User: An aspartate sits on a helix of my target, a P-II family nitrogen regulator, in a site that also takes in a loop and neighboring strands. How do mutations affect a nanobody aimed there?

Target: MKEIKAYIRQPMTDAVVDALEAMPGIPGVAVTPTYGFGHVVDDGQTARVEMTRLEIEVPDAIADSVVDCVREHARTGAGHVGDGRIYVTELARAVRIADGAEGEAAF

Starting nanobody: QLQLVESGGGLVQAGGSLRLSCTASGSAFSMGWFRQGPGKEREFVAYIRTSDGITYYADSVKGRFTISRDNAKNTLYLQMNSLKSEDTAVYYCAALVFSGGRYNRVWGKGTRVTVSS

Folding the sequences together gives this model.
Amino acid sequence: MKEIKAYIRQPMTDAVVDALEAMPGIPGVAVTPTYGFGHVVDDGQTARVEMTRLEIEVPDAIADSVVDCVREHARTGAGHVGDGRIYVTELARAVRIADGAEGEAAF
Amino acid sequence: QLQLVESGGGLVQAGGSLRLSCTASGSAFSMGWFRQGPGKEREFVAYIRTSDGITYYADSVKGRFTISRDNAKNTLYLQMNSLKSEDTAVYYCAALVFSGGRYNRVWGKGTRVTVSS
């Protein structure tokens, strides 16, 4: 079981979520507005970059497809610095609060 | 919990038309149609976003199928024209629903469409 955590540019959020919606294996997605610091060096000005955090819990079999989907739709043009990052983590356990379902059944 | 109920499936001749309906028991962020043909994996058909009405279609159905929504009735429609034998499948309504701090996928039970040649 994997969790895909992505930080993407806020304007790309709808495109990425739409693409994930079209994947039948996606059980859901958490969408959280956030900010990133720009790494641009300037004259004492640091722009806050509006970002979106996505969190998607999936079976191992589709994790790579989800990463590819997020990267493809979050990328601006041919790709630019600051387009974001994707982290993949192993889930040791998942539990649905409502009924106590375990593992992939919890999704 | 949100419930999705499909209707409108049946037997139809190739070249014919059929309209599927899906009624939601409450609000959803987005709604769409998927299908599963005999011996195949479930595949995307069409999707409509509730906030702005933007629609998306699988290439295999573009120009033949039209998705629409009646927000007042919480009802999703799929107008299927120029039906082919390859469109034979169980059609599933799906929605993304905000619950527990996230959007969750919810599935209907499906409605069967059979296209005879």

Reply: Every structure and binding effect here comes from computed models of the complex, not from measurement. That aspartate is the target's Asp18. Numbering runs sequentially along each chain, with no antibody scheme. Each trial is compared with the working design, the best variant so far.

User: The binder's Tyr103 makes a backbone-to-backbone hydrogen bond with target Val29. What does Y103F do?

Reply: It is predicted to be harmless but no real gain, so tyrosine stays. Phenylalanine keeps the backbone bond and rests against target Val31, suggesting that the hydroxyl matters little.

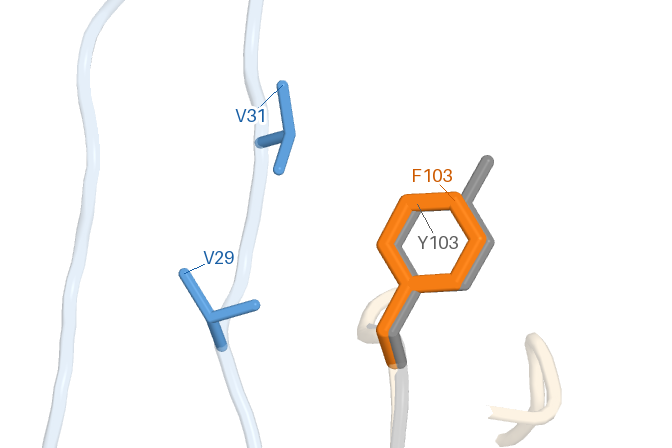
Y103F beside target Val29 and Val31, with the old side chain gray, the new one orange and target residues blue. In every panel, a dashed line is a polar contact in that particular model; only those that persist from model to model count as bonds in the text.

User: Binder Arg49 touches target Asp14 and forms a salt bridge with Asp18, while binder Leu96 lies against target Glu21. What about R49H/L96N?

Reply: The pair is predicted to diminish binding sharply, and no reliable pose emerges. Losing a positive charge, a nonpolar contact or both could be responsible.

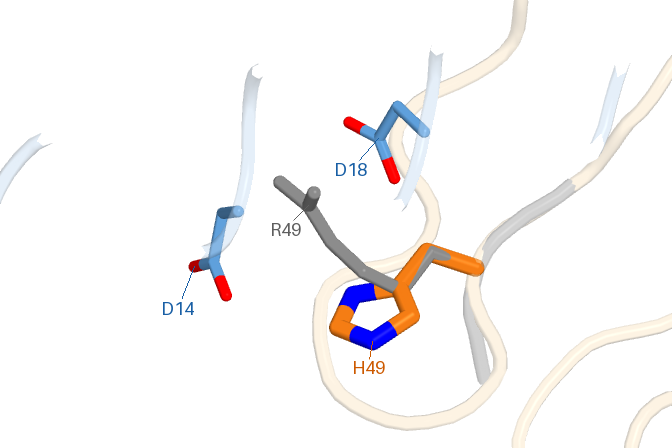
R49H laid onto the earlier design's pose, near target Asp14 and Asp18.

User: Binder Arg102 forms a salt bridge with target Glu57, hydrogen-bonds to the Gly28 backbone and contacts Val29 and Ala30. How does R49N/R102K fare?

Reply: It is predicted to be harmful, leaving the nanobody's placement uncertain. Asparagine drops a charge, and lysine keeps one without arginine's broad hydrogen-bonding tip, but this trial cannot separate their effects.

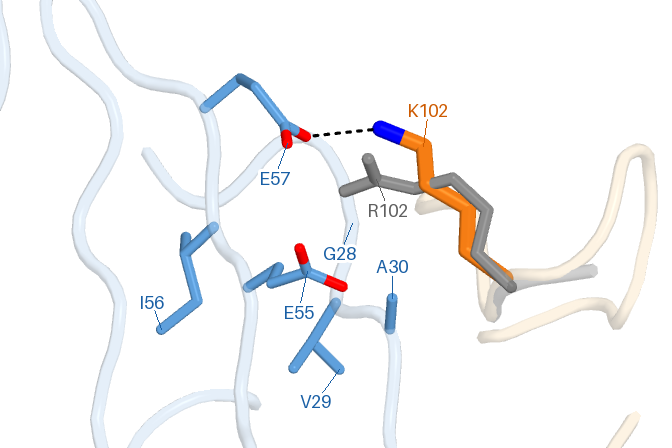
R102K with target Gly28, Val29, Ala30 and Glu57.

User: What if only that partner of target Glu57 changes, through R102N?

Reply: This is predicted to be very harmful. The complex is too uncertain to read, but short, neutral asparagine probably cannot replace either the salt bridge or the contact along the strand.

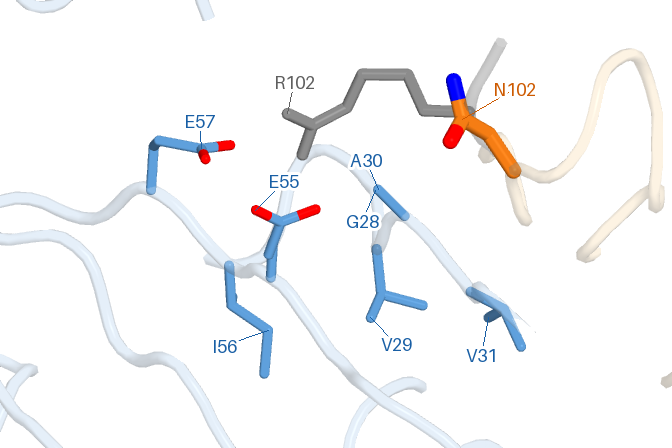
R102N with target Gly28 through Val31 and Glu55 through Glu57.

User: And R49N alone, at the arginine paired with target Asp18?

Reply: Predicted binding is greatly diminished, with no dependable pose, which suggests that the acidic helix needs this long, positive side chain. The contacts do not explain why R49N/R102K suffers less.

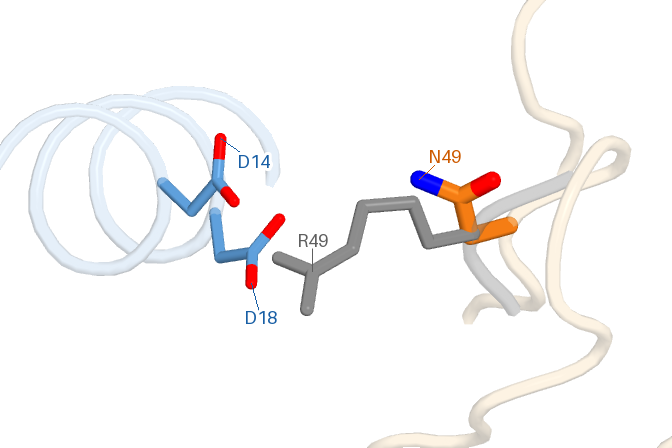
R49N beside target Asp14 and Asp18.

User: Binder Arg105 hydrogen-bonds to the backbone of target Glu21, and it both touches Pro27 and pairs backbones with it. What follows from R105V?

Reply: The mutation is predicted to diminish binding severely, and the models settle on no clear arrangement. Valine could in principle keep the backbone pairing, but its side chain cannot donate hydrogen bonds to carbonyls at the helix's end.

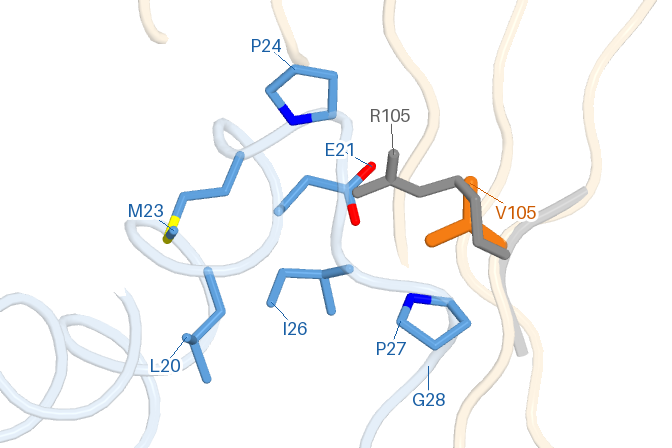
R105V laid onto the earlier design's pose, near target Glu21, Met23, Pro24 and Pro27.

User: Binder Tyr47 hydrogen-bonds to target Asp18 and leans on both Asp18 and Glu21. What about changing it along with binder Arg105, in Y47E/R105H?

Reply: Together they are predicted to be very harmful, and no trustworthy contacts remain to inspect. Glutamate may be repelled by the acidic helix, while histidine may lack arginine's reach.

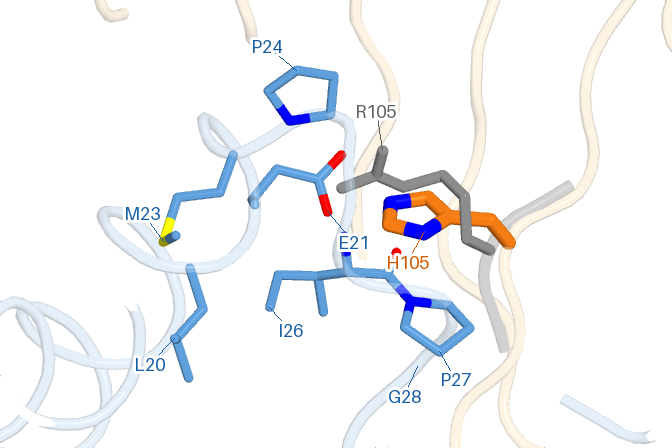
R105H laid onto the earlier design's pose, near target Glu21, Met23, Pro24 and Pro27.

User: How does Y47G do, at that same tyrosine over target Asp18 and Glu21?

Reply: It is predicted to diminish binding. The pose is uncertain, but glycine has neither ring nor hydroxyl, so lost packing and hydrogen bonding are plausible causes.

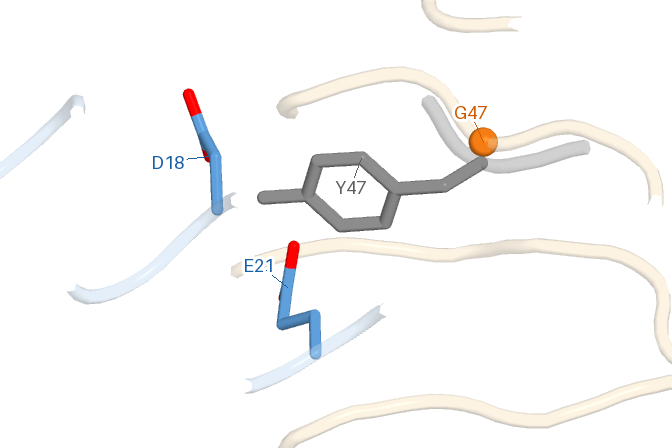
Y47G beside target Asp18 and Glu21.

User: R102W/N104R changes binder Arg102, the partner of target Glu57, and binder Asn104, which only grazes target Pro27 and Gly28. What happens?

Reply: The combination is predicted to be severely harmful, with no well-defined complex. An arginine two positions along apparently does not make up for the one removed, though either new side chain could also crowd the interface.

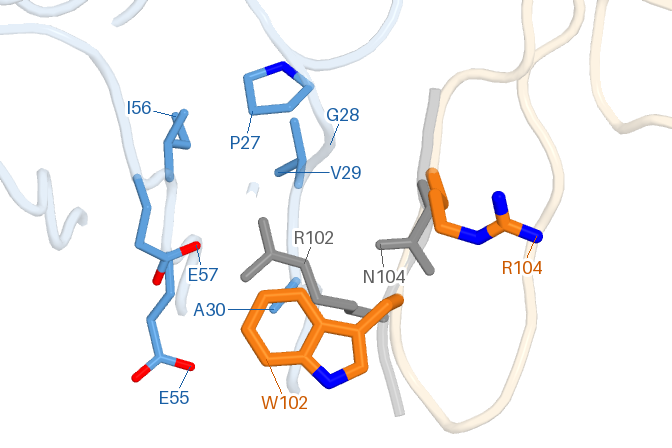
R102W/N104R with target Pro27 through Ala30 and Glu57.

User: Binder Phe29 makes only glancing contact with target Val17. What does F29W do?

Reply: It is predicted to boost binding, and it joins the working design. Binder Trp29 lies against target Asp14 and Val17, so the larger ring probably covers helix surface that phenylalanine hardly reaches.

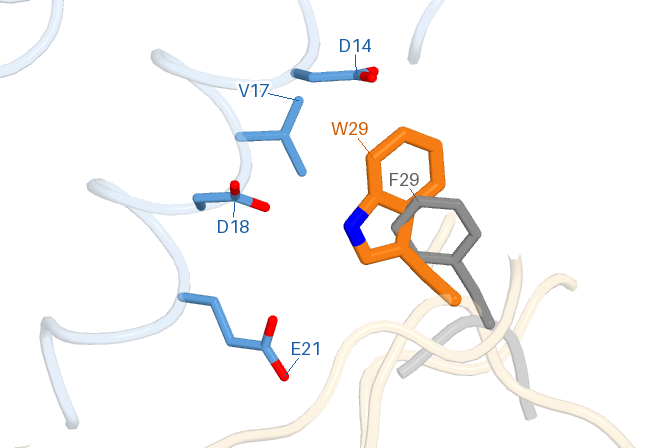
F29W with target Asp14, Val17, Asp18 and Glu21.

User: Binder Arg49 now forms salt bridges with target Asp14 and Asp18. Binder Arg102 still meets target Val29, Ala30 and Glu57, and now bonds to the Glu55 backbone. What about R49P/R102Y?

Reply: This is predicted to diminish binding greatly, and the pose is unresolved. Both positions lose their charge, and proline may also distort the nanobody's strand.

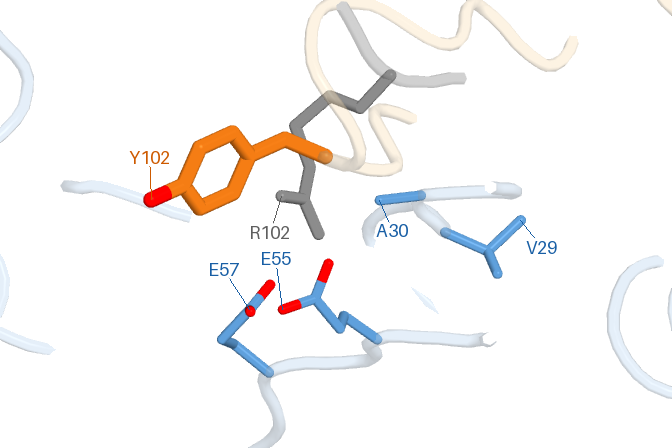
R102Y laid onto the earlier design's pose, near target Val29, Ala30, Glu55 and Glu57.

User: And N104M, at the asparagine that brushes target Pro27 and Gly28?

Reply: Methionine is predicted to be harmful. It only skims those residues and the target's Phe107, while binder Arg102 loses its hydrogen bond to the target's Glu55 backbone. The cost may therefore be indirect, through a shift in the binder's loop.

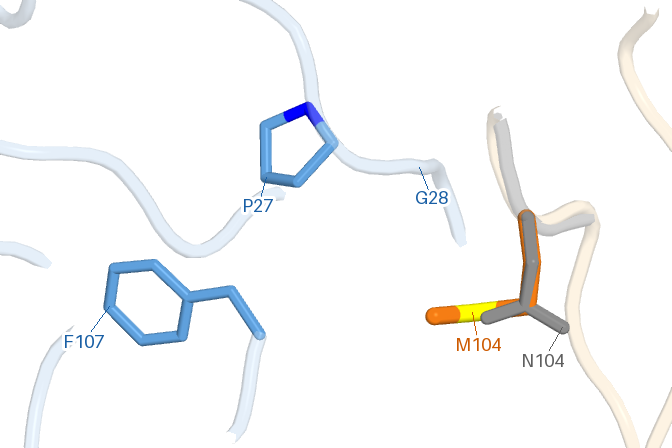
N104M with target Pro27, Gly28 and Phe107.

User: Binder Ser30 hydrogen-bonds to target Glu21. How does S30D/R49N fare, which also replaces the arginine bridging target Asp14 and Asp18?

Reply: It is predicted to be very harmful, giving no reliable placement. R49N is already costly alone, so the share due to S30D is unclear, although an aspartate facing Glu21 could add repulsion.

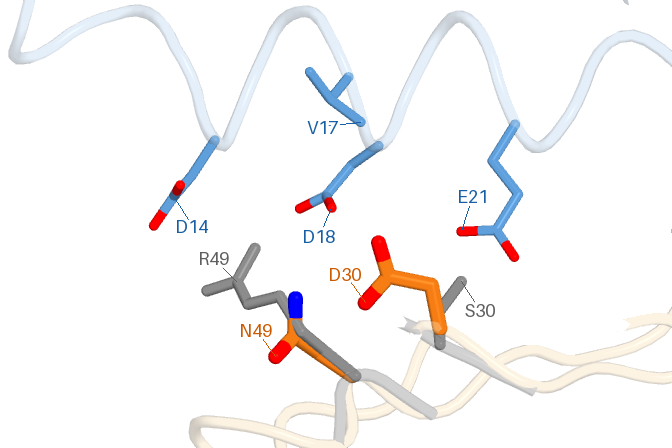
S30D/R49N laid onto the earlier design's pose, near target Asp14, Val17, Asp18 and Glu21.

User: Binder Tyr56 touches target Asp18 and hydrogen-bonds to it. What comes of Y56H?

Reply: Predicted binding is about unchanged, and the working design keeps tyrosine. Histidine makes both kinds of contact with Asp18, so either polar ring seems to serve.

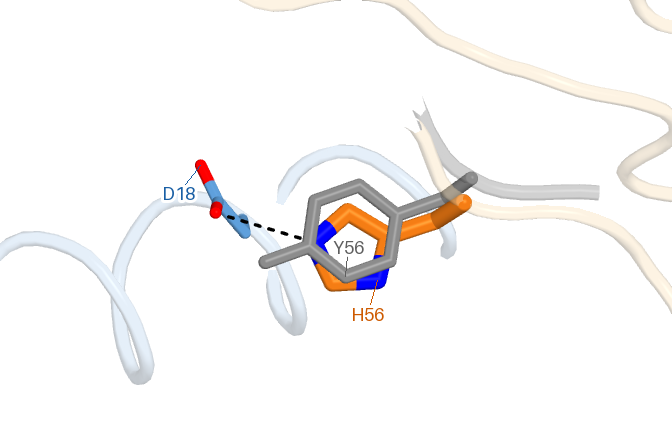
Y56H beside target Asp18.

User: What about R102Y alone, where arginine meets target Val29, Ala30, Glu55 and Glu57?

Reply: It is predicted to diminish binding. Tyrosine lies along target Gly28, Val29 and Ala30, hydrogen-bonding to the Gly28 and Val29 backbones and to Glu57. The salt bridge and the Glu55 bond are gone, and these neutral contacts apparently do not compensate.

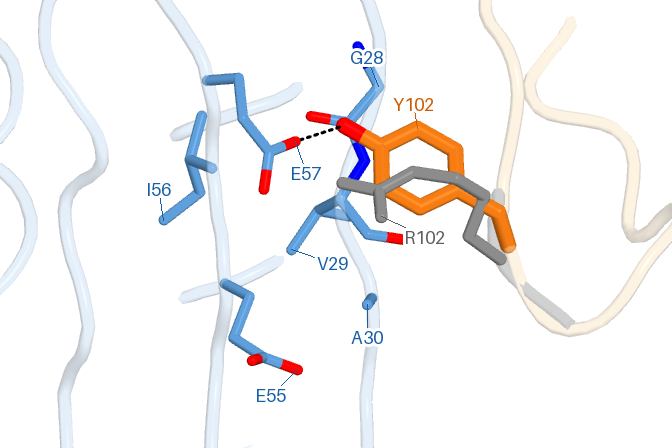
R102Y with target Gly28, Val29, Ala30, Glu55 and Glu57.

User: Binder Tyr47 still sits over target Asp18 and Glu21, and binder Arg105 now hydrogen-bonds to the backbones of target Glu21, Met23, Pro24 and Pro27. How does Y47E/R105V fare?

Reply: These mutations are predicted to be very harmful, and the pose is left in doubt. Valine cannot make arginine's side-chain hydrogen bonds and is already costly alone, so any added repulsion from glutamate is hard to judge.

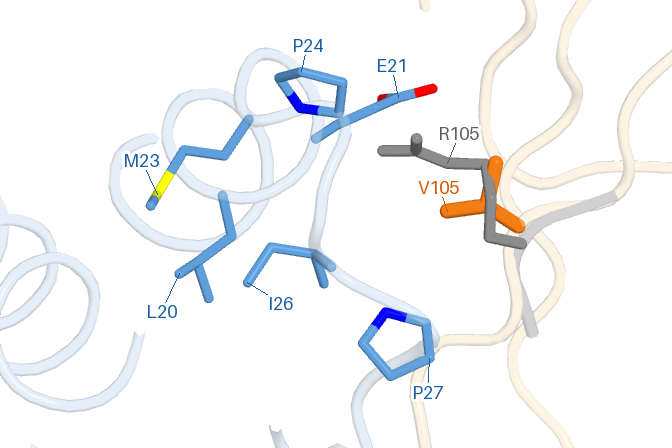
R105V laid onto the earlier design's pose, near target Glu21, Met23, Pro24 and Pro27.

User: Binder Trp29 rests on target Asp14 and Val17, while binder Gly100 has no consistent target contact. What does W29R/G100N do?

Reply: The pair is predicted to be helpful, and both mutations enter the working design. Binder Arg29 forms salt bridges with target Asp14 and Asp18 while still touching Val17, and binder Asn100 finds no lasting partner on the target. Charge pairing is the likelier explanation, but neither mutation is tested alone.

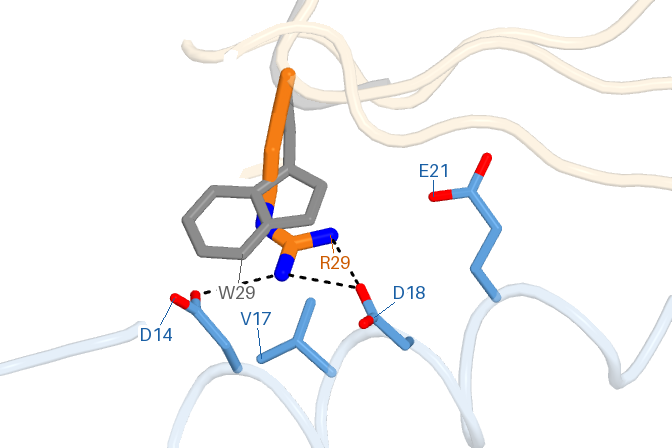
W29R with target Asp14, Val17, Asp18 and Glu21.

User: How about R29Y/R102Y, at the binder arginines paired with those aspartates and with target Glu57?

Reply: It is predicted to diminish binding steeply, with no convincing pose. Losing salt bridges to both helix and strand is a plausible cause, though the effect of R29Y is not isolated.

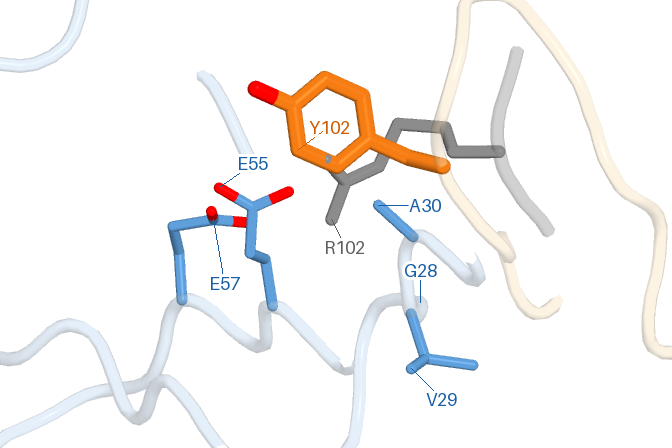
R102Y laid onto the earlier design's pose, near target Gly28, Val29, Ala30, Glu55 and Glu57.

User: Which variant ranks highest overall?

Reply: The one carrying F29R/G100N relative to the start. It is predicted to bind far better than the starting nanobody, with moderate confidence in the modelled interface.

Its sequence: QLQLVESGGGLVQAGGSLRLSCTASGSARSMGWFRQGPGKEREFVAYIRTSDGITYYADSVKGRFTISRDNAKNTLYLQMNSLKSEDTAVYYCAALVFSNGRYNRVWGKGTRVTVSS

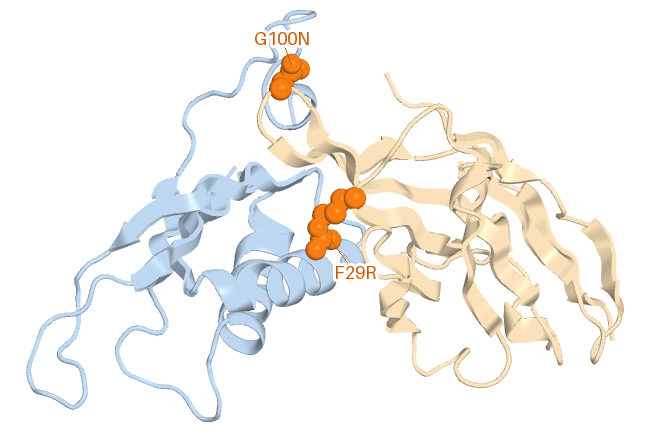
The whole final complex, with the target pale blue, the binder pale orange and the side chains changed by F29R/G100N as orange spheres.

User: What does this target want from a binder?

Reply: The predictions favor positive charge and hydrogen-bond donors facing the acidic helix. Binder Arg29 and Arg49 meet target Asp14 and Asp18, the polar rings of binder Tyr47 and Tyr56 bond to Asp18, and binder Ser30 bonds to target Glu21. Beyond that face, they favor binder Arg102 for pairing with target Glu57, and binder Arg105 for reaching the backbone of target Glu21, Met23 and Pro24.

Binder position 56 also accepts histidine, and position 103, which bonds through its backbone, accepts phenylalanine. Binder Phe34, Arg42, Phe44 and Trp107 cover the patch at target Ala22 and Pro24, though no trial tests them.

The predictions argue against shortening or neutralizing the tested interface arginines, stripping the ring from position 47, or putting methionine at 104. Acidic residues facing the helix also look unfavorable, although they appear only alongside other mutations.